The target is a YwqK family toxin-antitoxin system antitoxin from Streptomyces, possibly one domain of it.

Target sequence: MRVNQKDIHTDEDLIAHYEEDEPFTGEVVSHDKEGRMIRLATYVSGILSGPQLQWYPDGTKRSEGRAKQGVVVGEWRKWHPNGRLAEQTFYSTTGCEEGFREWDKDGTLVDEGGRAPEADPPDTPDAPIDPAGLH

Starting nanobody, numbered sequentially along the chain: QVQLQESGGGLVQAGGSLRLSCAASGSTLSILSTGWYRQAPGKQRELLASITSGGRTKYADSVKDRFTISRDNAKNTVYLQINSLKPEDTAVYYCNSGILDFTAGPSEYWGQGTQVTVSS

A model of the two together, with the target as the first chain:
């Protein structure tokens, strides 16, 4: 089930609900002022869980990752506005950063550390990359 | 709604120090990352320092030996210690944070800014 952010409310226990019903399970989307989708958040029983995505207003992917019970987990990716991969961050099952890689806007690896798995992005460079970096 | 609030700015003499704070409130589950920026009149906003959720830091060369970024996760607050201040450090200082927002998922927010004025 996919619903708009404006139709979700959060109770005093920080649990998301749709139309006063049971805790929400599904996708929540947010739009900018021009009606373009800029965020998708996934919930299980009212708590952030599953895929979490952001886009730049032009539809280029900005960030992608997963949450589990309100905690970031696994591989998180950010892209530059030009669509090239900008950052990978690897989170433990408890949300601790274990490793990372960073690329500049030209696709050059400029930093890495920790326990990143072997970085071989599938089918690059033919995939669009949504940048995320220092602003 | 998430709210980021900078504080700790003010008037200080050259050679002085300030500690700036960026506190996240509202629907904040956690701060994922934070950058501190400044903007002087007539100039572009520039990145000074950043810190990730794991505590990994980066600094602009212009401030590398004088500024220190840190975080206190229990308080949802990121700090910028700014030492050996010079008149050219006069600017409005801003934080930008990636926030895990329990009402919307991961989102980015800017603070309103805090003025730092360094007199000679």
């Amino acid at each position: 089930m996919r619903v708009n952010q404006k139709d979700i409310h959060t109770d005093e226990d920080l649990i998301a609900h749709y139309e006063e019903d049971e805790p929400f399970t599904g996708e929540v989307v947010s739009h900018d002022k021009e009606g373009r989708m800029i965020r998708l958040a996934t919930y299980v029983s009212g708590i952030l869980s599953g895929p979490q995505l952001q886009w730049y207003p032009d539809g280029t992917k900005r960030s992608e990752g997963r949450a589990k019970q309100g905690v970031v987990v696994g591989e998180w990716r950010k892209w530059h506005p030009n669509g090239r991969l900008a950052e990978q961050t690897f989170y433990s099952t408890t949300g601790c950063e274990e490793g990372f890689r960073e690329w500049d806007k030209d696709g050059t690896l400029v930093d890495e550390g920790g326990r990143a798995p072997e970085a071989d992005p599938p089918d690059t460079p033919d995939a669009p990359i949504d940048p995320a970096g220092l602003h | 709604q998430v709210q980021l609030q900078e504080s700790g700015g003010g008037l200080v003499q050259a050679g002085g120090s300030l500690r700036l704070s960026c506190a996240a409130s509202g629907s904040t589950l956690s701060i994922l990352s934070t950058g501190w920026y400044r903007q002087a009149p007539g100039k572009q906003r520039e990145l000074l320092a950043s810190i990730t959720s794991g505590g990994r830091t980066k600094y602009a060369d212009s401030v590398k030996d004088r500024f220190t970024i840190s975080r206190d996760n229990a308080k949802n607050t990121v700090y910028l210690q700014i030492n050996s201040l010079k008149p050219e450090d006069t600017a409005v200082y801003y934080c930008n944070s990636g926030i895990l927002d329990f009402t919307a998922g991961p989102s980015e927010y800017w603070g309103q800014g805090t003025q730092v004025t360094v007199s000679s």

All structures here are computed, so every effect on binding is a prediction rather than a measurement.

The first step swaps L to V at position 100, in the binder's CDR3, where leucine rests against target L48 and V72. Introduced into the binder, the swap gives a predicted affinity that is severely compromised. Valine only grazes this hydrophobic patch, probably for lack of reach, and contacts from binder L32, R56 and A104 are also lost.

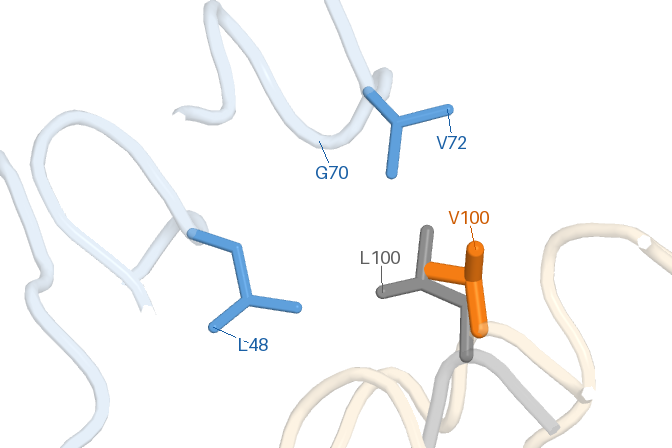
L to V at position 100 near target L48, G70 and V72, with the old side chain gray, the new orange and the target's residues blue. These views use one predicted model apiece and draw its polar contacts as dashes; the description keeps to bonds found in a majority of the models.

Next comes S to E at CDR3 position 107, where serine lies against target R39 and hydrogen-bonds to it. What happens to predicted binding is that it goes down sharply. Glutamate forms a salt bridge with R39 and a hydrogen bond to target Q54, but binder K58 loses its bridge to target D111. The longer side chain may gain its partners by displacing the binder.

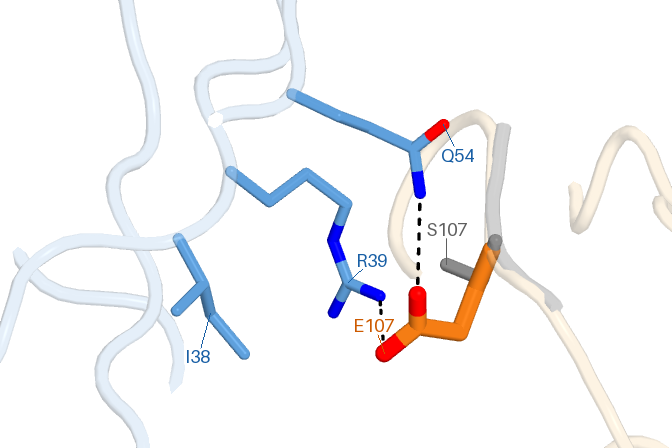
S to E at position 107, with target I38, R39 and Q54.

The same serine beside target R39 is then changed, S to Y at position 107, and modelled affinity falls steeply. The variant cannot be placed reliably on the target. Together with the glutamate result, this suggests that the site has little room.

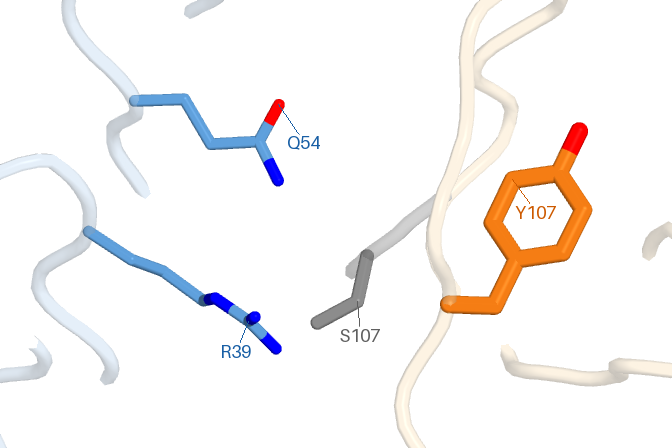
S to Y at position 107, with target R39 and Q54.

The next step combines L to F at position 32 in CDR1, R to L at 56 in CDR2, L to I at 100 and G to E at 105. Both leucines touch target V72, the arginine bridges to target E87, E97 and E102, and the glycine brushes the surface around target Y43. Together they give a greatly compromised predicted affinity. No dependable binding mode emerges; removing the salt bridges may contribute, but no swap is isolated.

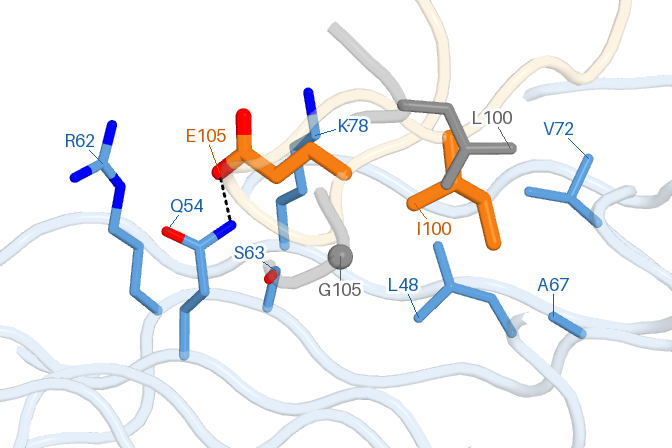
L to I at position 100 and G to E at 105, with target residues including L48, Q54, R62 and V72.

Another step joins T to A at position 52, G to N at 54, L to Q at 100 and S to R at 107. The original CDR2 residues, T52 and G54, hydrogen-bond to target E97, while the others meet the hydrophobic patch and R39. Computed binding goes down markedly, and the placement is uncertain. A polar group on the patch or a positive charge beside R39 could each be costly.

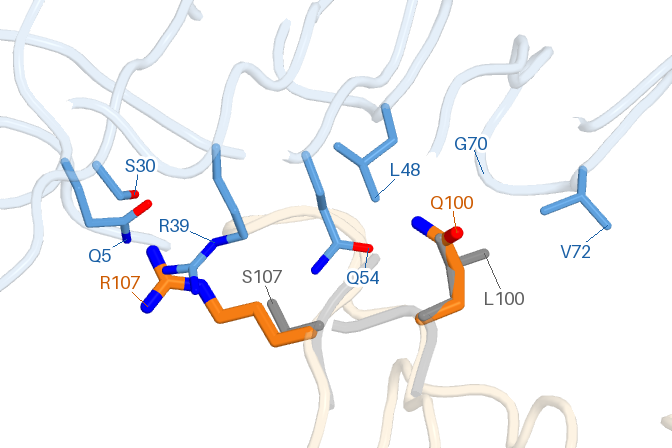
L to Q at position 100 and S to R at 107, overlaid on the earlier pose, with target residues including R39, L48 and V72.

The binder is next modified through K to R at position 58, L to M at 100, S to Y at 107 and E to D at 108. Besides the contacts at 100 and 107, this involves the CDR2 lysine's bridges to target E102 and D111 and the CDR3 glutamate's bridge to target R62. Predicted affinity falls steeply, with no convincing complex. The tyrosine was damaging alone, so little can be inferred about the others.

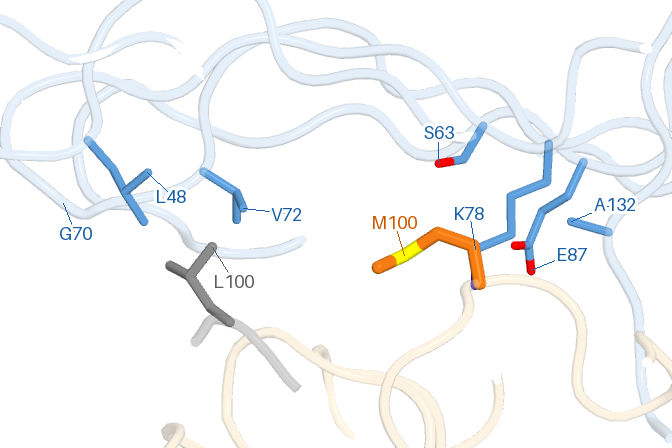
L to M at position 100, overlaid on the earlier pose, with target residues including L48, G70 and V72.

The following step swaps S to D at position 50 in CDR2, G to D at 54, G to S at 105 and E to K at 108. S50 has no steady partner and G105 only light contact, whereas G54 bonds to target E97 and E108 to target R62. The set gives a badly compromised predicted affinity and no reliable placement. Like charges facing E97 and R62 are a plausible cause. The starting sequence is still the working design.

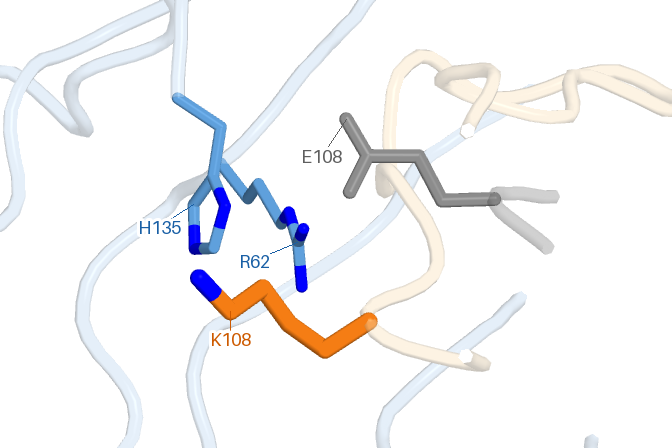
E to K at position 108, overlaid on the earlier pose, with target R62 and H135.

With P to T at CDR3 position 106, where proline sits against target Q52 and W76, predicted binding goes up, and the variant becomes the working design. Threonine keeps the W76 contact but not Q52, and binder A104 loses a backbone bond to target Y43. These contacts do not explain the gain; removing the proline ring may let the loop settle more comfortably.

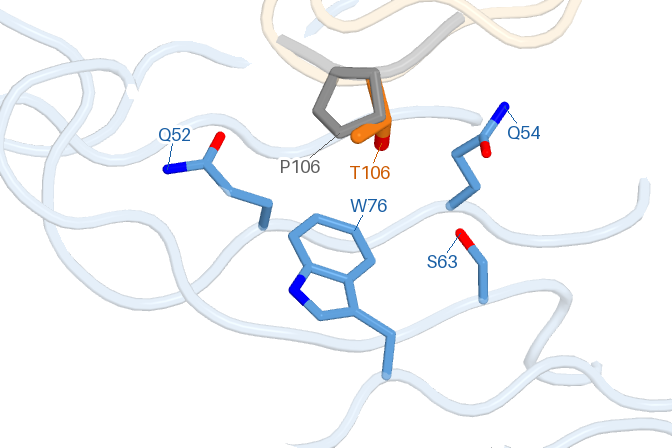
P to T at position 106, with target Q52, Q54, S63 and W76.

The binder is then modified through F to A at CDR3 position 102, whose ring lies on target T10 and L14 and whose backbone bonds to target Y43. Its modelled affinity rises, and the swap is carried forward. The backbone bond survives, binder L29 moves from target G70 onto L14 and L48, and binder T103 gains a hydrogen bond to target Q5. The ring may have kept its neighbors from fitting closely.

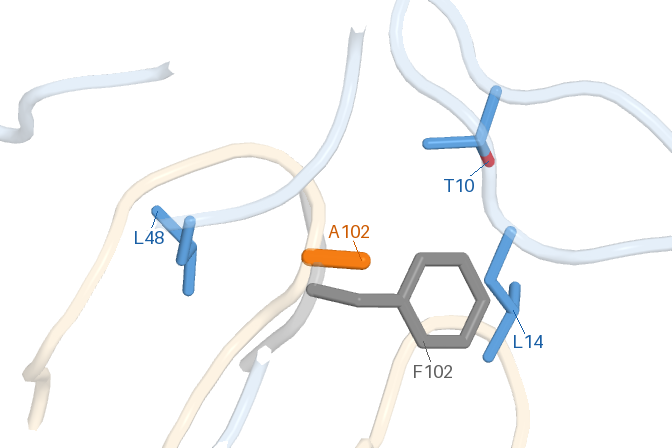
F to A at position 102, with target T10, L14 and L48.

The next step combines G to Y at position 26 and S to Q at 33, both in CDR1, with R to E at 56 and S to Y at 107. The CDR1 residues skim target L14 and K78 respectively, R56 bridges to target E97 and E102, and S107 meets target R39. Predicted affinity is severely compromised, and no trustworthy pose is found. Glutamate would be expected to repel the acidic patch, though the tyrosine alone could account for the loss.

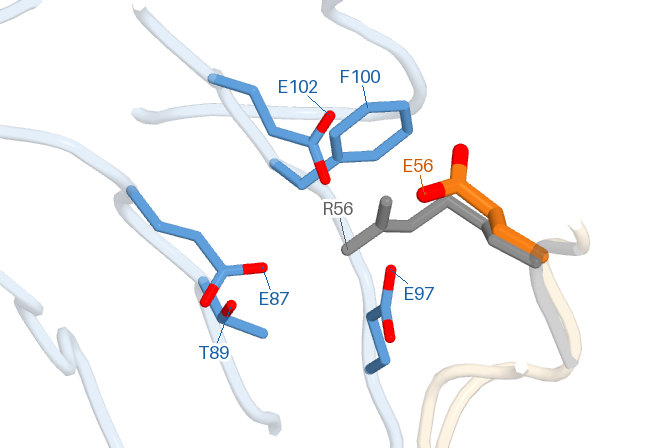
R to E at position 56, overlaid on the earlier pose, with target residues including E87, E97, F100 and E102.

E to D at position 108 is now tried alone, replacing a glutamate that bonds to target Q54 and bridges to R62. Predicted binding stays put, and the working design is unchanged. Aspartate keeps the salt bridge without the Q54 bond, suggesting that charge matters more here than length.

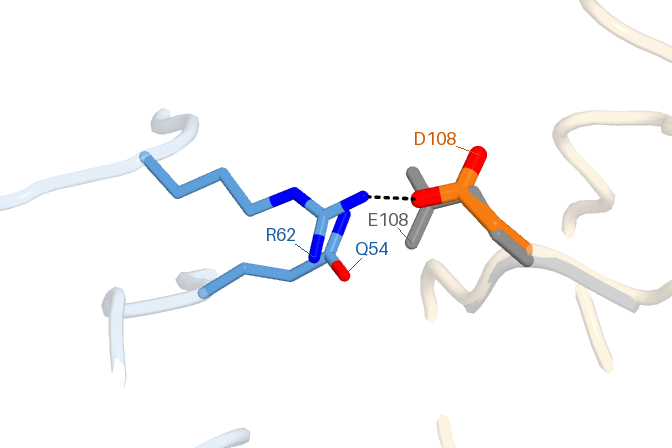
E to D at position 108, with target Q54 and R62.

Through G to D at position 98, the binder gains a side chain at a CDR3 site with no steady target contact. Its computed affinity holds steady, and the swap is set aside. A new salt bridge to target K78 is perhaps offset as binder L29 leaves target L48 and binder E108 leaves target Q54.

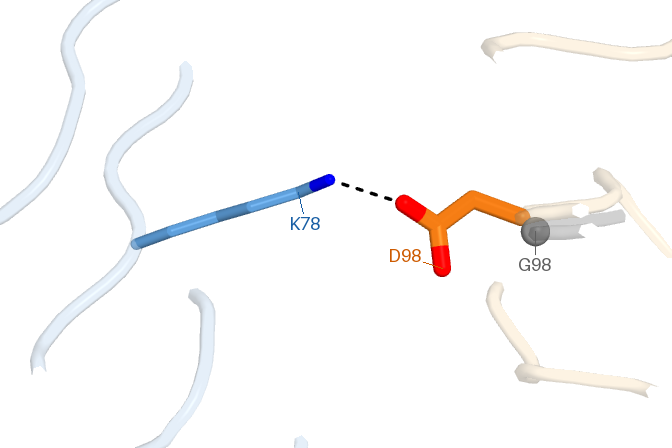
G to D at position 98, with target K78.

Introduced into CDR1, T to I at position 28, where threonine just brushes target L14, gives a predicted affinity that is conserved. Isoleucine is equally peripheral and probably buries little extra surface. The working design stays as it is.

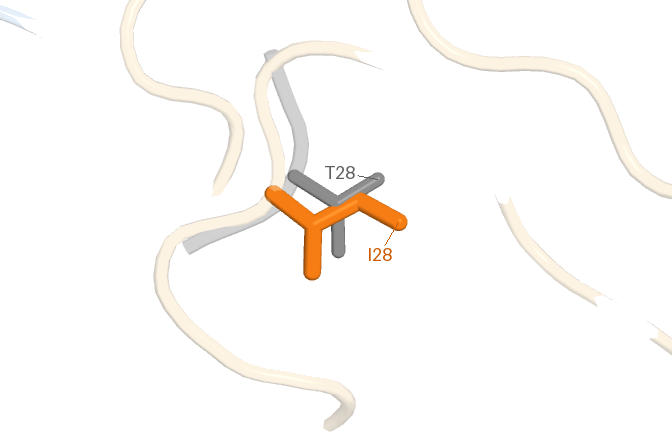
T to I at position 28, with no target residue near enough to draw.

Next is T to L at position 106, where threonine by now hydrogen-bonds to target Q54 as well as touching W76. Modelled binding stays about level, and the swap is not kept. Leucine also lies on W76 and reaches Q54 through its backbone, so the hydroxyl appears dispensable.

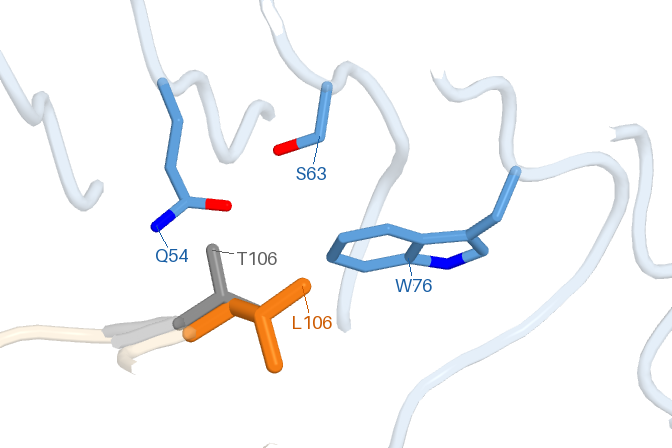
T to L at position 106, with target Q54, S63 and W76.

The binder is then modified through T to I at position 28, G to D at 98, T to E at 106 and E to D at 108. The old residues at 28 and 98 make little contact, while the others engage target Q54, W76 and R62. Predicted affinity rises, and this becomes the working design. D98 and D108 bridge to target K78 and R62, while E106 stays on W76 and hydrogen-bonds to target Q54 and S63. The other swaps were neutral singly, which points to E106, but it is never tested alone and the gain may need the combination.

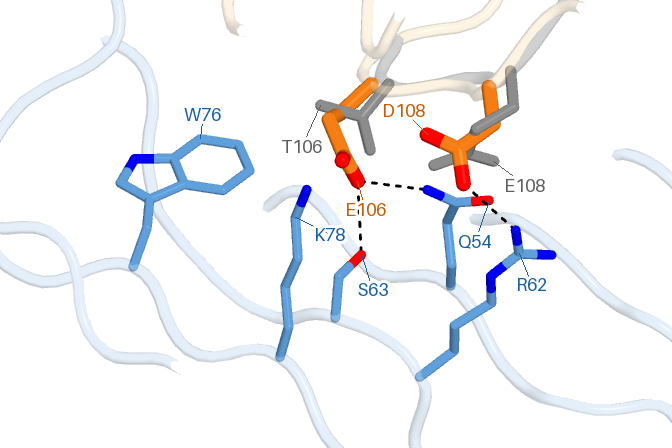
T to E at position 106 and E to D at 108, with target Q54, R62, S63, W76 and K78.

A further step swaps T to Y at CDR3 position 103, where threonine touches target T10 and hydrogen-bonds to Q5 and Y43. It gives a conserved predicted affinity and is not adopted. Tyrosine keeps the backbone bonds and spreads over target Q5, I8, H9 and T10, but binder A104 loses its hold on Q5 and Y43, and binder L29 trades target L14 for G70. Gains and losses seem to cancel.

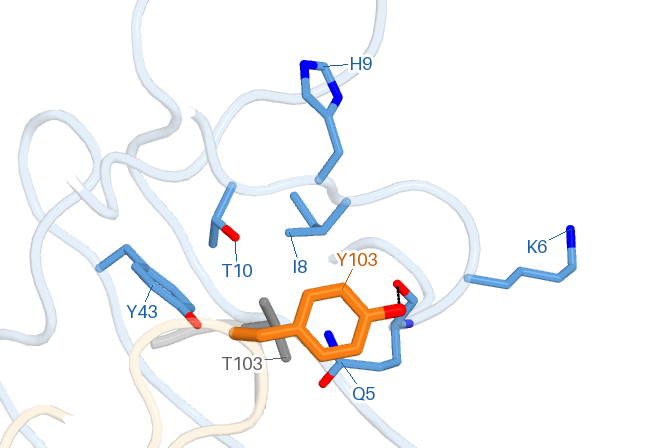
T to Y at position 103, with target Q5, K6, I8, H9, T10 and Y43.

The best design therefore carries I28, D98, A102, E106 and D108, and is predicted to bind far better than the start, with a confidently modelled interface.

Final sequence: QVQLQESGGGLVQAGGSLRLSCAASGSILSILSTGWYRQAPGKQRELLASITSGGRTKYADSVKDRFTISRDNAKNTVYLQINSLKPEDTAVYYCNSDILDATAGESDYWGQGTQVTVSS

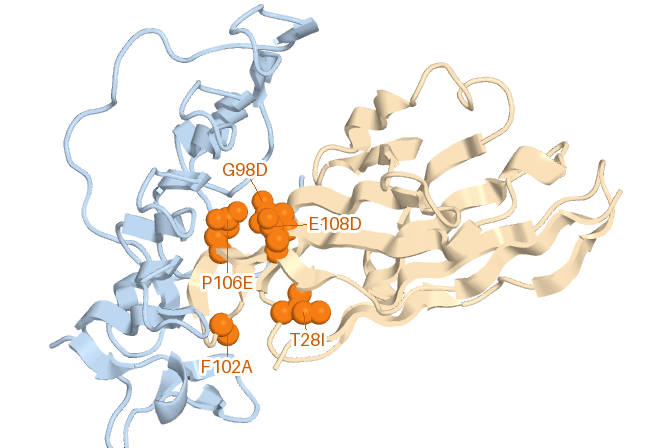
The whole final complex, with the target pale blue, the binder pale orange and side chains that differ from the start as orange spheres.

The predictions favor a binder that keeps L100 on target L48 and V72, flanked by L29 and L32, and a small serine at 107 against target R39. They favor alanine over phenylalanine at 102, with the backbone of binder residues 102 to 104 bonded to target Y43. Position 106 does better without proline, and the best design uses glutamate there to reach target Q54 and S63 while lying on W76.

The favored designs also match the target's charges. Binder R56 and K58 face target E97, E102 and D111, with binder T52 and G54 bonding to E97, and either acid at 108 pairs with target R62. An aspartate at 98 can reach target K78, though alone it brings no predicted gain. The changes to avoid are valine at 100, larger side chains at 107 and, on the weaker evidence of combined swaps, removing or reversing the charges at 56 and 108.